Q: The target is a BRCT domain-containing protein from Anaeramoeba flamelloides: MFTGQIVVLSKDLSEYKEWVKSQGAEVKIRLSKNTDYFILTVKAAEGLISRIETAKKNKTKVVVDDFIKECKETNTLADFRDFEIEIEEVEESETDSEPETTERGRTNTTEPDKSRKQTKK

The starting nanobody is: QVQLQESGGGLVQPGGSLRLSCAASGSDFIYYDMGWYRQAPGKQREQVATIDTKGGTNYADSVKGRFTISRDNAKNTVYLQMNSLKPEDTAVYYCNAELRVTKRHTIESWGQGTQVTVSS

Computed backbone of the complex, before any changes:
Amino acid sequence: MFTGQIVVLSKDLSEYKEWVKSQGAEVKIRLSKNTDYFILTVKAAEGLISRIETAKKNKTKVVVDDFIKECKETNTLADFRDFEIEIEEVEESETDSEPETTERGRTNTTEPDKSRKQTKK
Amino acid sequence: QVQLQESGGGLVQPGGSLRLSCAASGSDFIYYDMGWYRQAPGKQREQVATIDTKGGTNYADSVKGRFTISRDNAKNTVYLQMNSLKPEDTAVYYCNAELRVTKRHTIESWGQGTQVTVSS
């Protein structure tokens, strides 16, 4: 399912190296302009932000390890867009630093409290 | 993982002002959504203000018009300017950093907190 594809894995995904090769991929250590997939864990992403950015600029498919899991479990090539890493390049020259009112959806670290007071952790 | 250090807390009279700072170390500050949260004794931690990587902000209703979040990417620092302080603002204030990795997963880091006490 990875025939002719060039794949780079984060170090913590070394257990998938042989399986990915068995699917026809060429597994490389370093990213290049020819890299088709860069696959990493969520945990690894924080230390790889610069590499993630470079890969995205090179149009590499940058995905979390759940992509490999899905591919292996279903024995089919999953849609990489369902697993895509969304770390975005910030361009200072595009906007001023002034905050603007923008709703962003994110998950808080939840510490549920059964209290009915509106200002709760 | 990014490490966060808050400062600027203290004791202030009602109607007074404080400016909290949160210095980030370790990695790429510009990719993190930043926020201030607070927790009063016996209460749940609540969101106070957030600022995303593009400068978009959100505020709790209780602080709108009185508090302003800002960030200085050159200094790896997020600020909370707190004006017209009320006794109800008394809490430990926590800095939060979030890295959005996928649509469904983020990495969060928290500071140790700084005490703000508003009392006459």

A: Every structure and change in binding described here is a prediction, not a measurement.

Q: Numbering each chain sequentially, the first trial changes the binder's I to Y at position 51 in CDR2 and T to I at position 102 in CDR3. Is this version a better binder than the start?

A: No, it's predicted to be far poorer, so the start remains the running best. Binder I51 has no stable contact, while T102 rests against target V64. The variant cannot be placed reliably on the target, and neither mutation can be blamed alone.

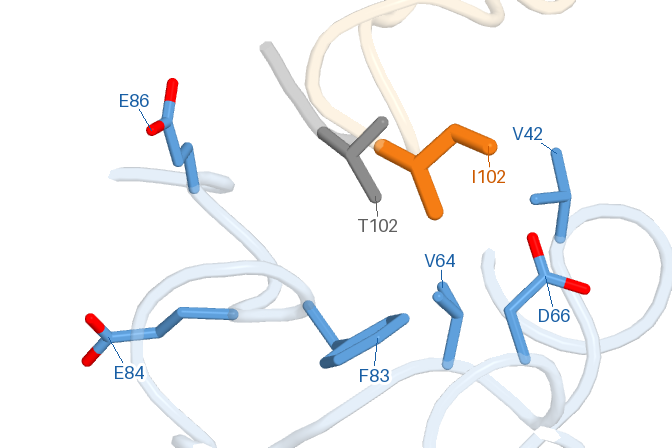
T to I at position 102, overlaid on the earlier pose near target V64 and F83, with the old side chain gray, the new orange and the target blue. The close-ups each come from a single predicted structure, whose polar contacts are dashed; the description keeps to bonds found in a majority of the models.

Q: How would you describe the impact of S to R at position 27, Y to L at position 32 and D to N at position 33, all in CDR1?

A: Negative for predicted binding. The binder sits differently, and L32 loses the tyrosine's packing and hydrogen bond with target E46. That plausibly matters, since leucine has no hydroxyl and the other two positions make no lasting contact before or after.

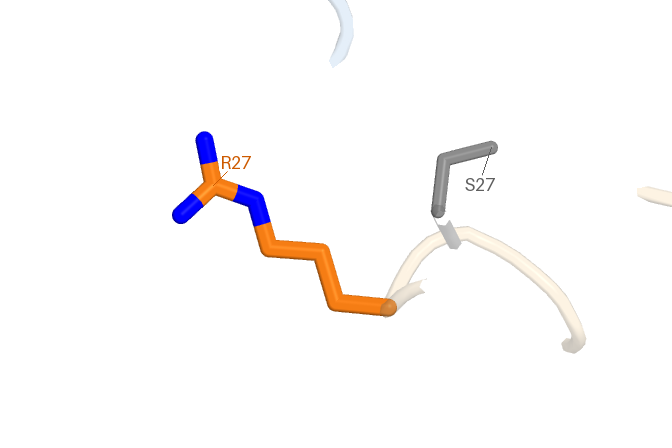
S to R at position 27, with the old binder overlaid on the new pose.

Q: How do D to N at position 33, T to A at position 50 and V to W at position 101, one per CDR, change affinity?

A: They lower predicted affinity sharply. Of the three original residues, only V101 engages the target, nestling against its V42, A45 and I85 and hydrogen bonding backbone to backbone with its E86. Tryptophan may be too bulky there, but no dependable pose emerges to show it.

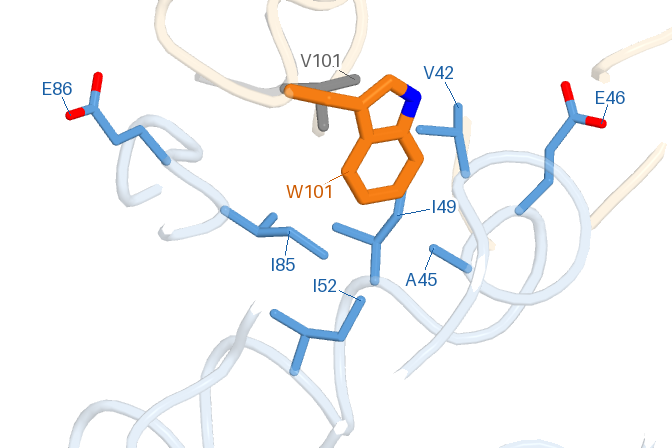
V to W at position 101, near target V42, A45 and I85.

Q: Is the binder better with Y to N at position 32 plus, in CDR2, T to K at position 50 and K to R at position 54?

A: No, it's modelled as poorer. Binder N32 loses target E46, perhaps for lack of reach, K50 finds no steady partner, and R54 only grazes target E88. The pose shifts, also separating binder V2 from target E46 and binder V101 from target A45.

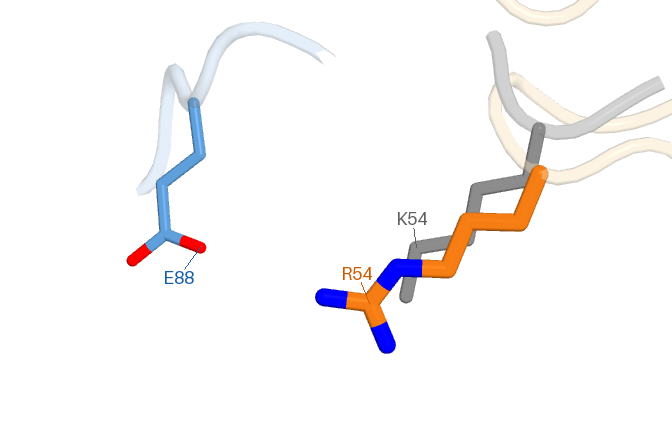
K to R at position 54, near target E88.

Q: What is the impact of G to S at position 55 and G to D at position 56 in CDR2, with R to F at position 100 in CDR3?

A: Negative, by the prediction. Position 100 trades a faint touch on target E86 and I87 for packing against target R116, while binder Y31 slips off target E88. Neither CDR2 position holds the target, though replacing glycines could strain that loop.

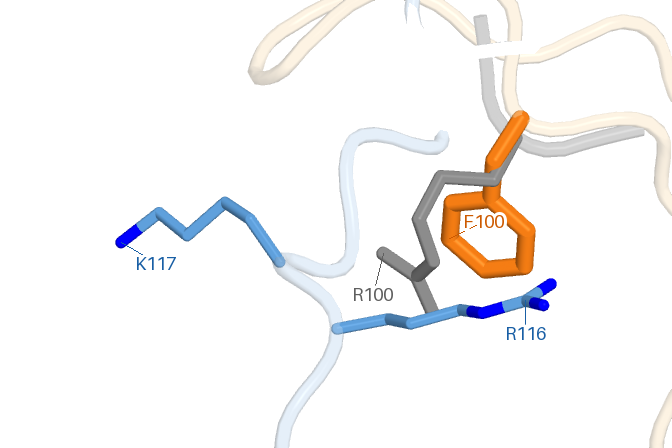
R to F at position 100, near target R116 and K117, with the old binder overlaid on the new pose.

Q: How do Y to D at position 32 and R to K at position 100 change affinity?

A: Computed affinity falls steeply, and no trustworthy pose remains. Aspartate would put a negative charge where binder Y32 hydrogen bonds to the acidic target E46. That seems costlier than the conservative swap at 100, but the two aren't separated.

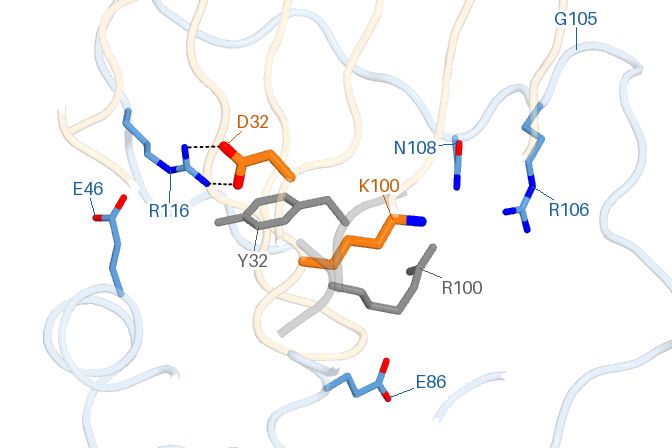
Y to D at position 32 and R to K at position 100, with target E46 and E86.

Q: Does a version with G to T at position 56 and T to I at position 57 in CDR2, and N to D at position 96 in CDR3, beat the running best?

A: No, they're predicted to be on par, so the start stays. None of these positions steadily contacts the target in either version. Binder D28 leaves target I49 and binder Y31 leaves target E88, suggesting those contacts are dispensable.

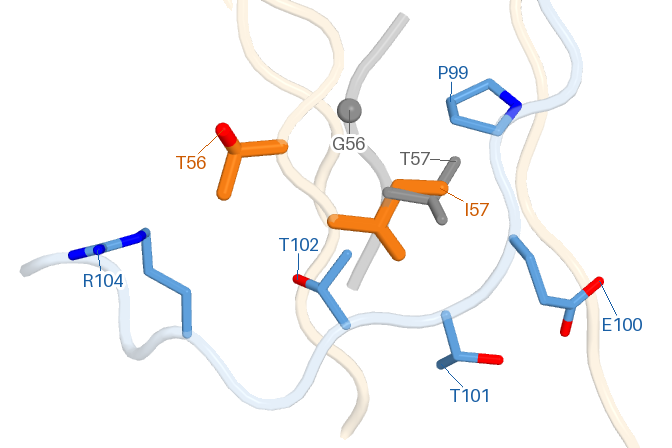
G to T at position 56 and T to I at position 57, near target P99, E100 and T101.

Q: How would you describe the impact of S to T at position 27 and Y to I at position 31, both in CDR1?

A: The expected impact is negative. Binder Y31 lies against target I49, I87 and E88 and hydrogen bonds to target E53, whereas isoleucine keeps only I49. Binder T27 picks up target E46, but binder L99 loses target E46 and I49, so the damage may extend to CDR3.

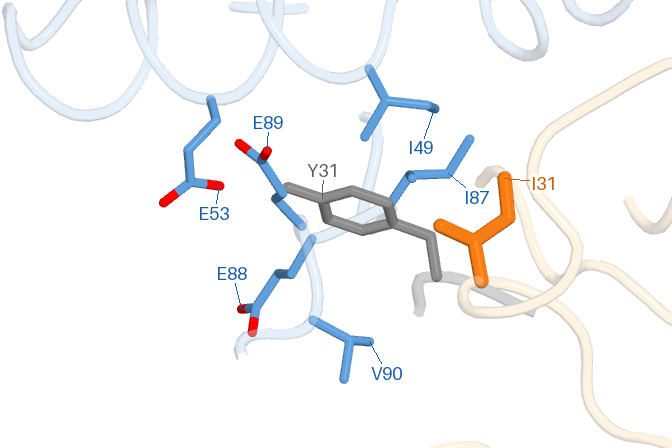
Y to I at position 31, near target I49, E53 and I87.

Q: What happens to affinity with Y to Q at position 32 and, in CDR3, E to D at position 98 and V to I at position 101?

A: It's predicted to drop greatly. Binder E98 has no steady partner here, but Y32 and V101 both grip the target. Disturbing either could be responsible, and with no credible pose the new contacts are unknown.

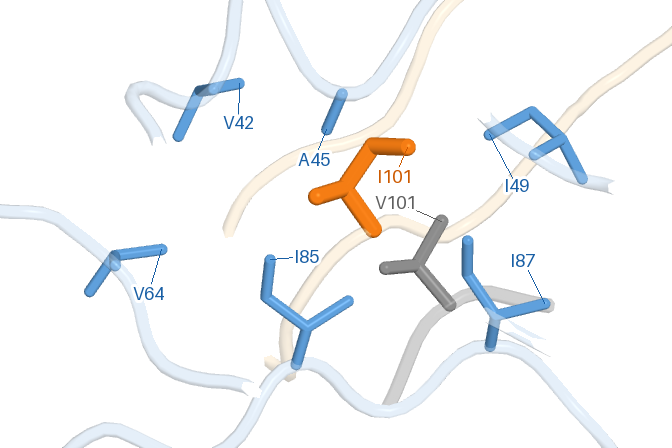
V to I at position 101, near target V42, A45 and I85.

Q: Is the binder better with Y to M at position 31 and E to I at position 98?

A: No, it's computed to be poorer. Methionine retains only target I87 among the tyrosine's partners, and position 98 still holds nothing. As with isoleucine, losing the ring and its hydroxyl's bond to target E53 is a likely cost.

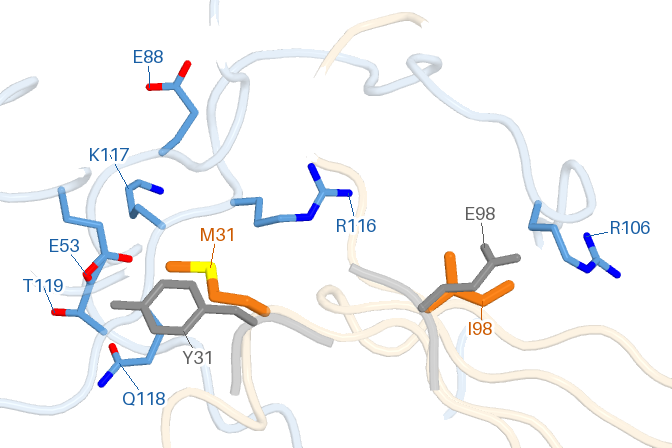
Y to M at position 31 and E to I at position 98, with target E53, E88 and R116.

Q: What is the impact of D to F at position 33, G to K at position 55 and K to R at position 103, one per CDR?

A: Strongly negative in the prediction, with no reliable placement on the target. Only binder K103 has a contact beforehand, against target E86, so the contacts don't explain a loss this large.

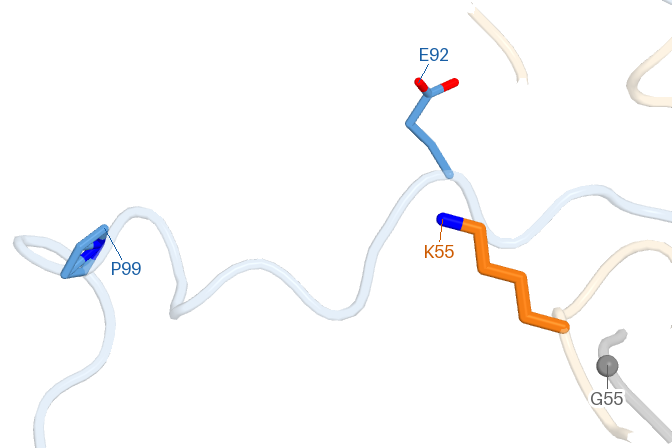
G to K at position 55, near target E92 and P99.

Q: How do Y to W at position 31, R to I at position 100 and V to F at position 101 change affinity?

A: They lower modelled affinity greatly, leaving the pose uncertain. Two well-packed binder residues, Y31 and V101, grow at once, so crowding is a reasonable guess.

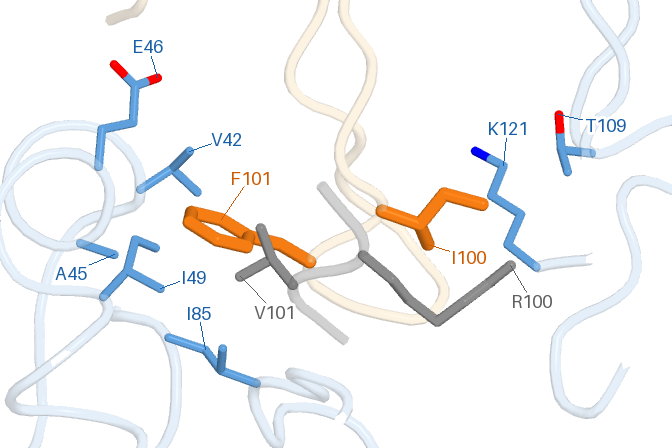
V to F at position 101 and R to I at position 100, with target V42, A45 and I85.

Q: Do K to R at position 103, R to H at position 104 and H to Q at position 105, all in CDR3, make a better binder?

A: Yes, it's predicted to be better, and all three mutations enter the running best. In a different pose, binder R103 only skims target E86, which the lysine leans on. Binder H104 newly brushes target R116, and binder Q105 keeps the histidine's contact with target V42. These contacts don't explain the gain.

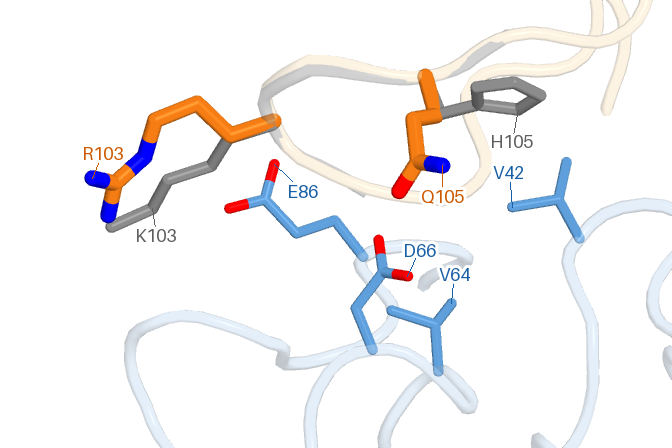
H to Q at position 105 and K to R at position 103, near target V42 and E86, with the old binder overlaid on the new pose.

Q: How would you describe the impact of D to H at position 28 in CDR1 and E to N at position 108 in CDR3?

A: Positive for predicted binding, and both carry forward. Binder H28 keeps target I49 and adds packing and a hydrogen bond with target S50, while binder Q1 settles against target E46. Position 108 has no steady contact either way. Both mutations remove a negative charge, which may suit this glutamate-rich site, so neither gets sole credit.

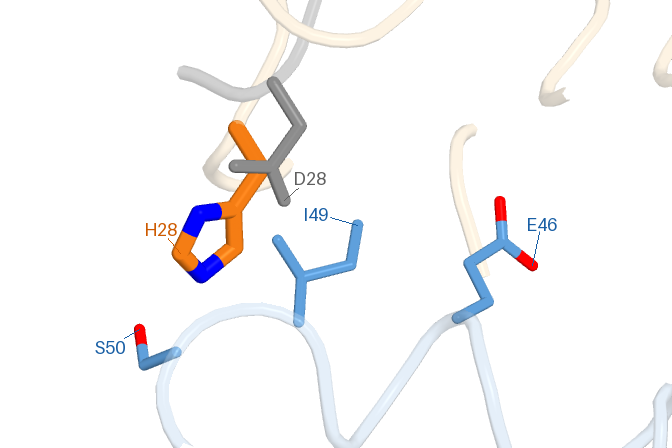
D to H at position 28, near target E46, I49 and S50.

Q: How does affinity respond to I to F at position 30 and D to F at position 33 in CDR1, with R to H at position 100?

A: It's expected to fall. The pose shifts, yet position 30 still meets target V90, position 33 stays unengaged, and position 100 still grazes target E86 and I87. The contacts offer no clear cause.

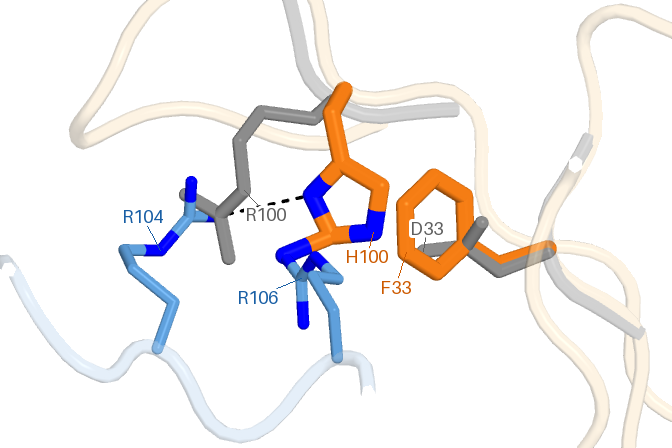
R to H at position 100 and D to F at position 33, near target R104 and R106, with the old binder overlaid on the new pose.

Q: Is the version with H to L at position 28 and R to E at position 100 better than the running best?

A: No, it's predicted to be far poorer. Binder L28 lies against target E46 and I49 but gives up the hydrogen bond to target S50, and binder E100 brings a possibly repulsive charge near target E86. The backbone bond to target E46 passes from binder V2 to Q1, and binder Y31 loses target I87.

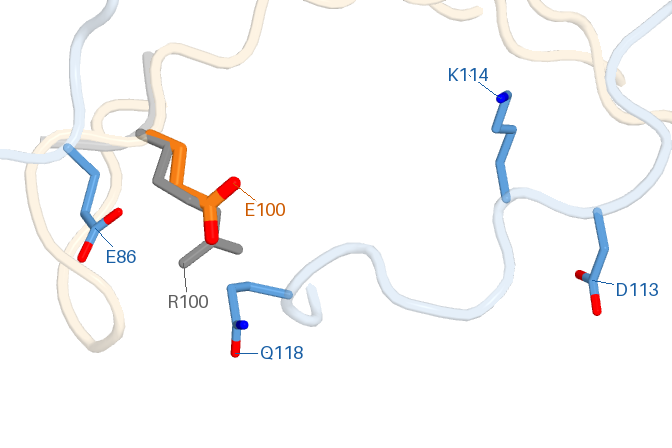
R to E at position 100, near target E86, K114 and Q118.

Q: What is the impact of T to Q at position 50 in CDR2 and R to W at position 103 in CDR3?

A: Negligible, as computed, so the running best stays. In that design, binder R103 now forms a salt bridge with target E86 and a hydrogen bond to the backbone of target R81. Tryptophan merely brushes target D82 and E86, and position 50 remains unengaged, so those polar bonds appear replaceable.

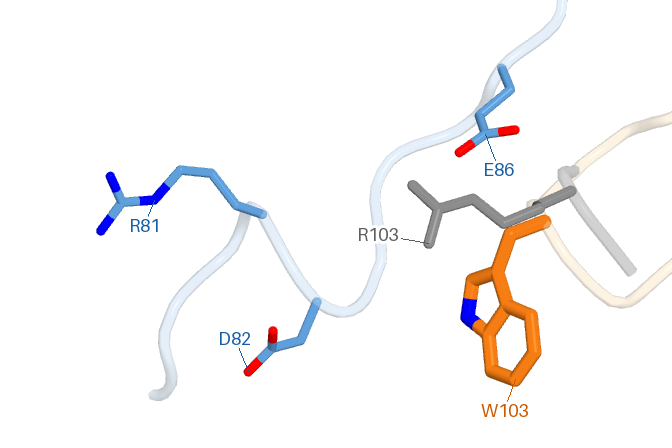
R to W at position 103, near target R81, D82 and E86.

Q: Which design is best overall?

A: The one carrying H28, R103, H104, Q105 and N108, predicted to bind far better than the start, with moderate confidence in its interface: QVQLQESGGGLVQPGGSLRLSCAASGSHFIYYDMGWYRQAPGKQREQVATIDTKGGTNYADSVKGRFTISRDNAKNTVYLQMNSLKPEDTAVYYCNAELRVTRHQTINSWGQGTQVTVSS

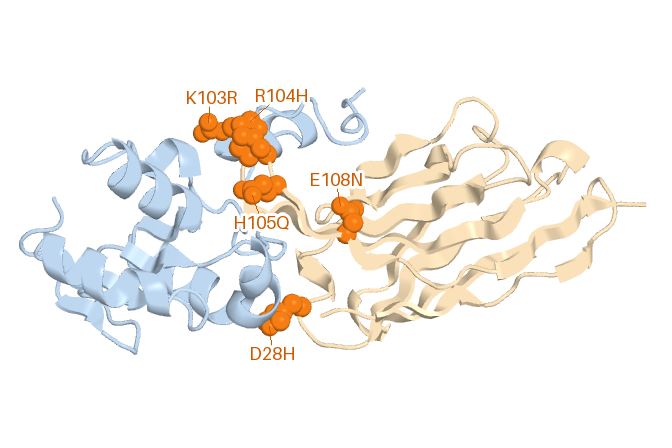
The final complex, with the target pale blue, the binder pale orange and side chains that differ from the start as orange spheres.

Q: What does this target want from a binder?

A: The predictions favor compact hydrophobic packing bordered by hydrogen bonds. Binder L99, V101, T102 and I107 cover target V42, A45, I49, V64, I85 and I87, while binder Y31 and Y32 bond to target E53 and E46. Every variant replacing either tyrosine or V101 fares worse, though always alongside other mutations.

They also favor a polar ring at binder position 28 that reaches target S50, together with neutral N108, and R103, H104 and Q105 as a group, with some latitude at 103. They argue against extra bulk at binder position 101, losing either tyrosine, and adding acidic side chains beside target E46 or E86.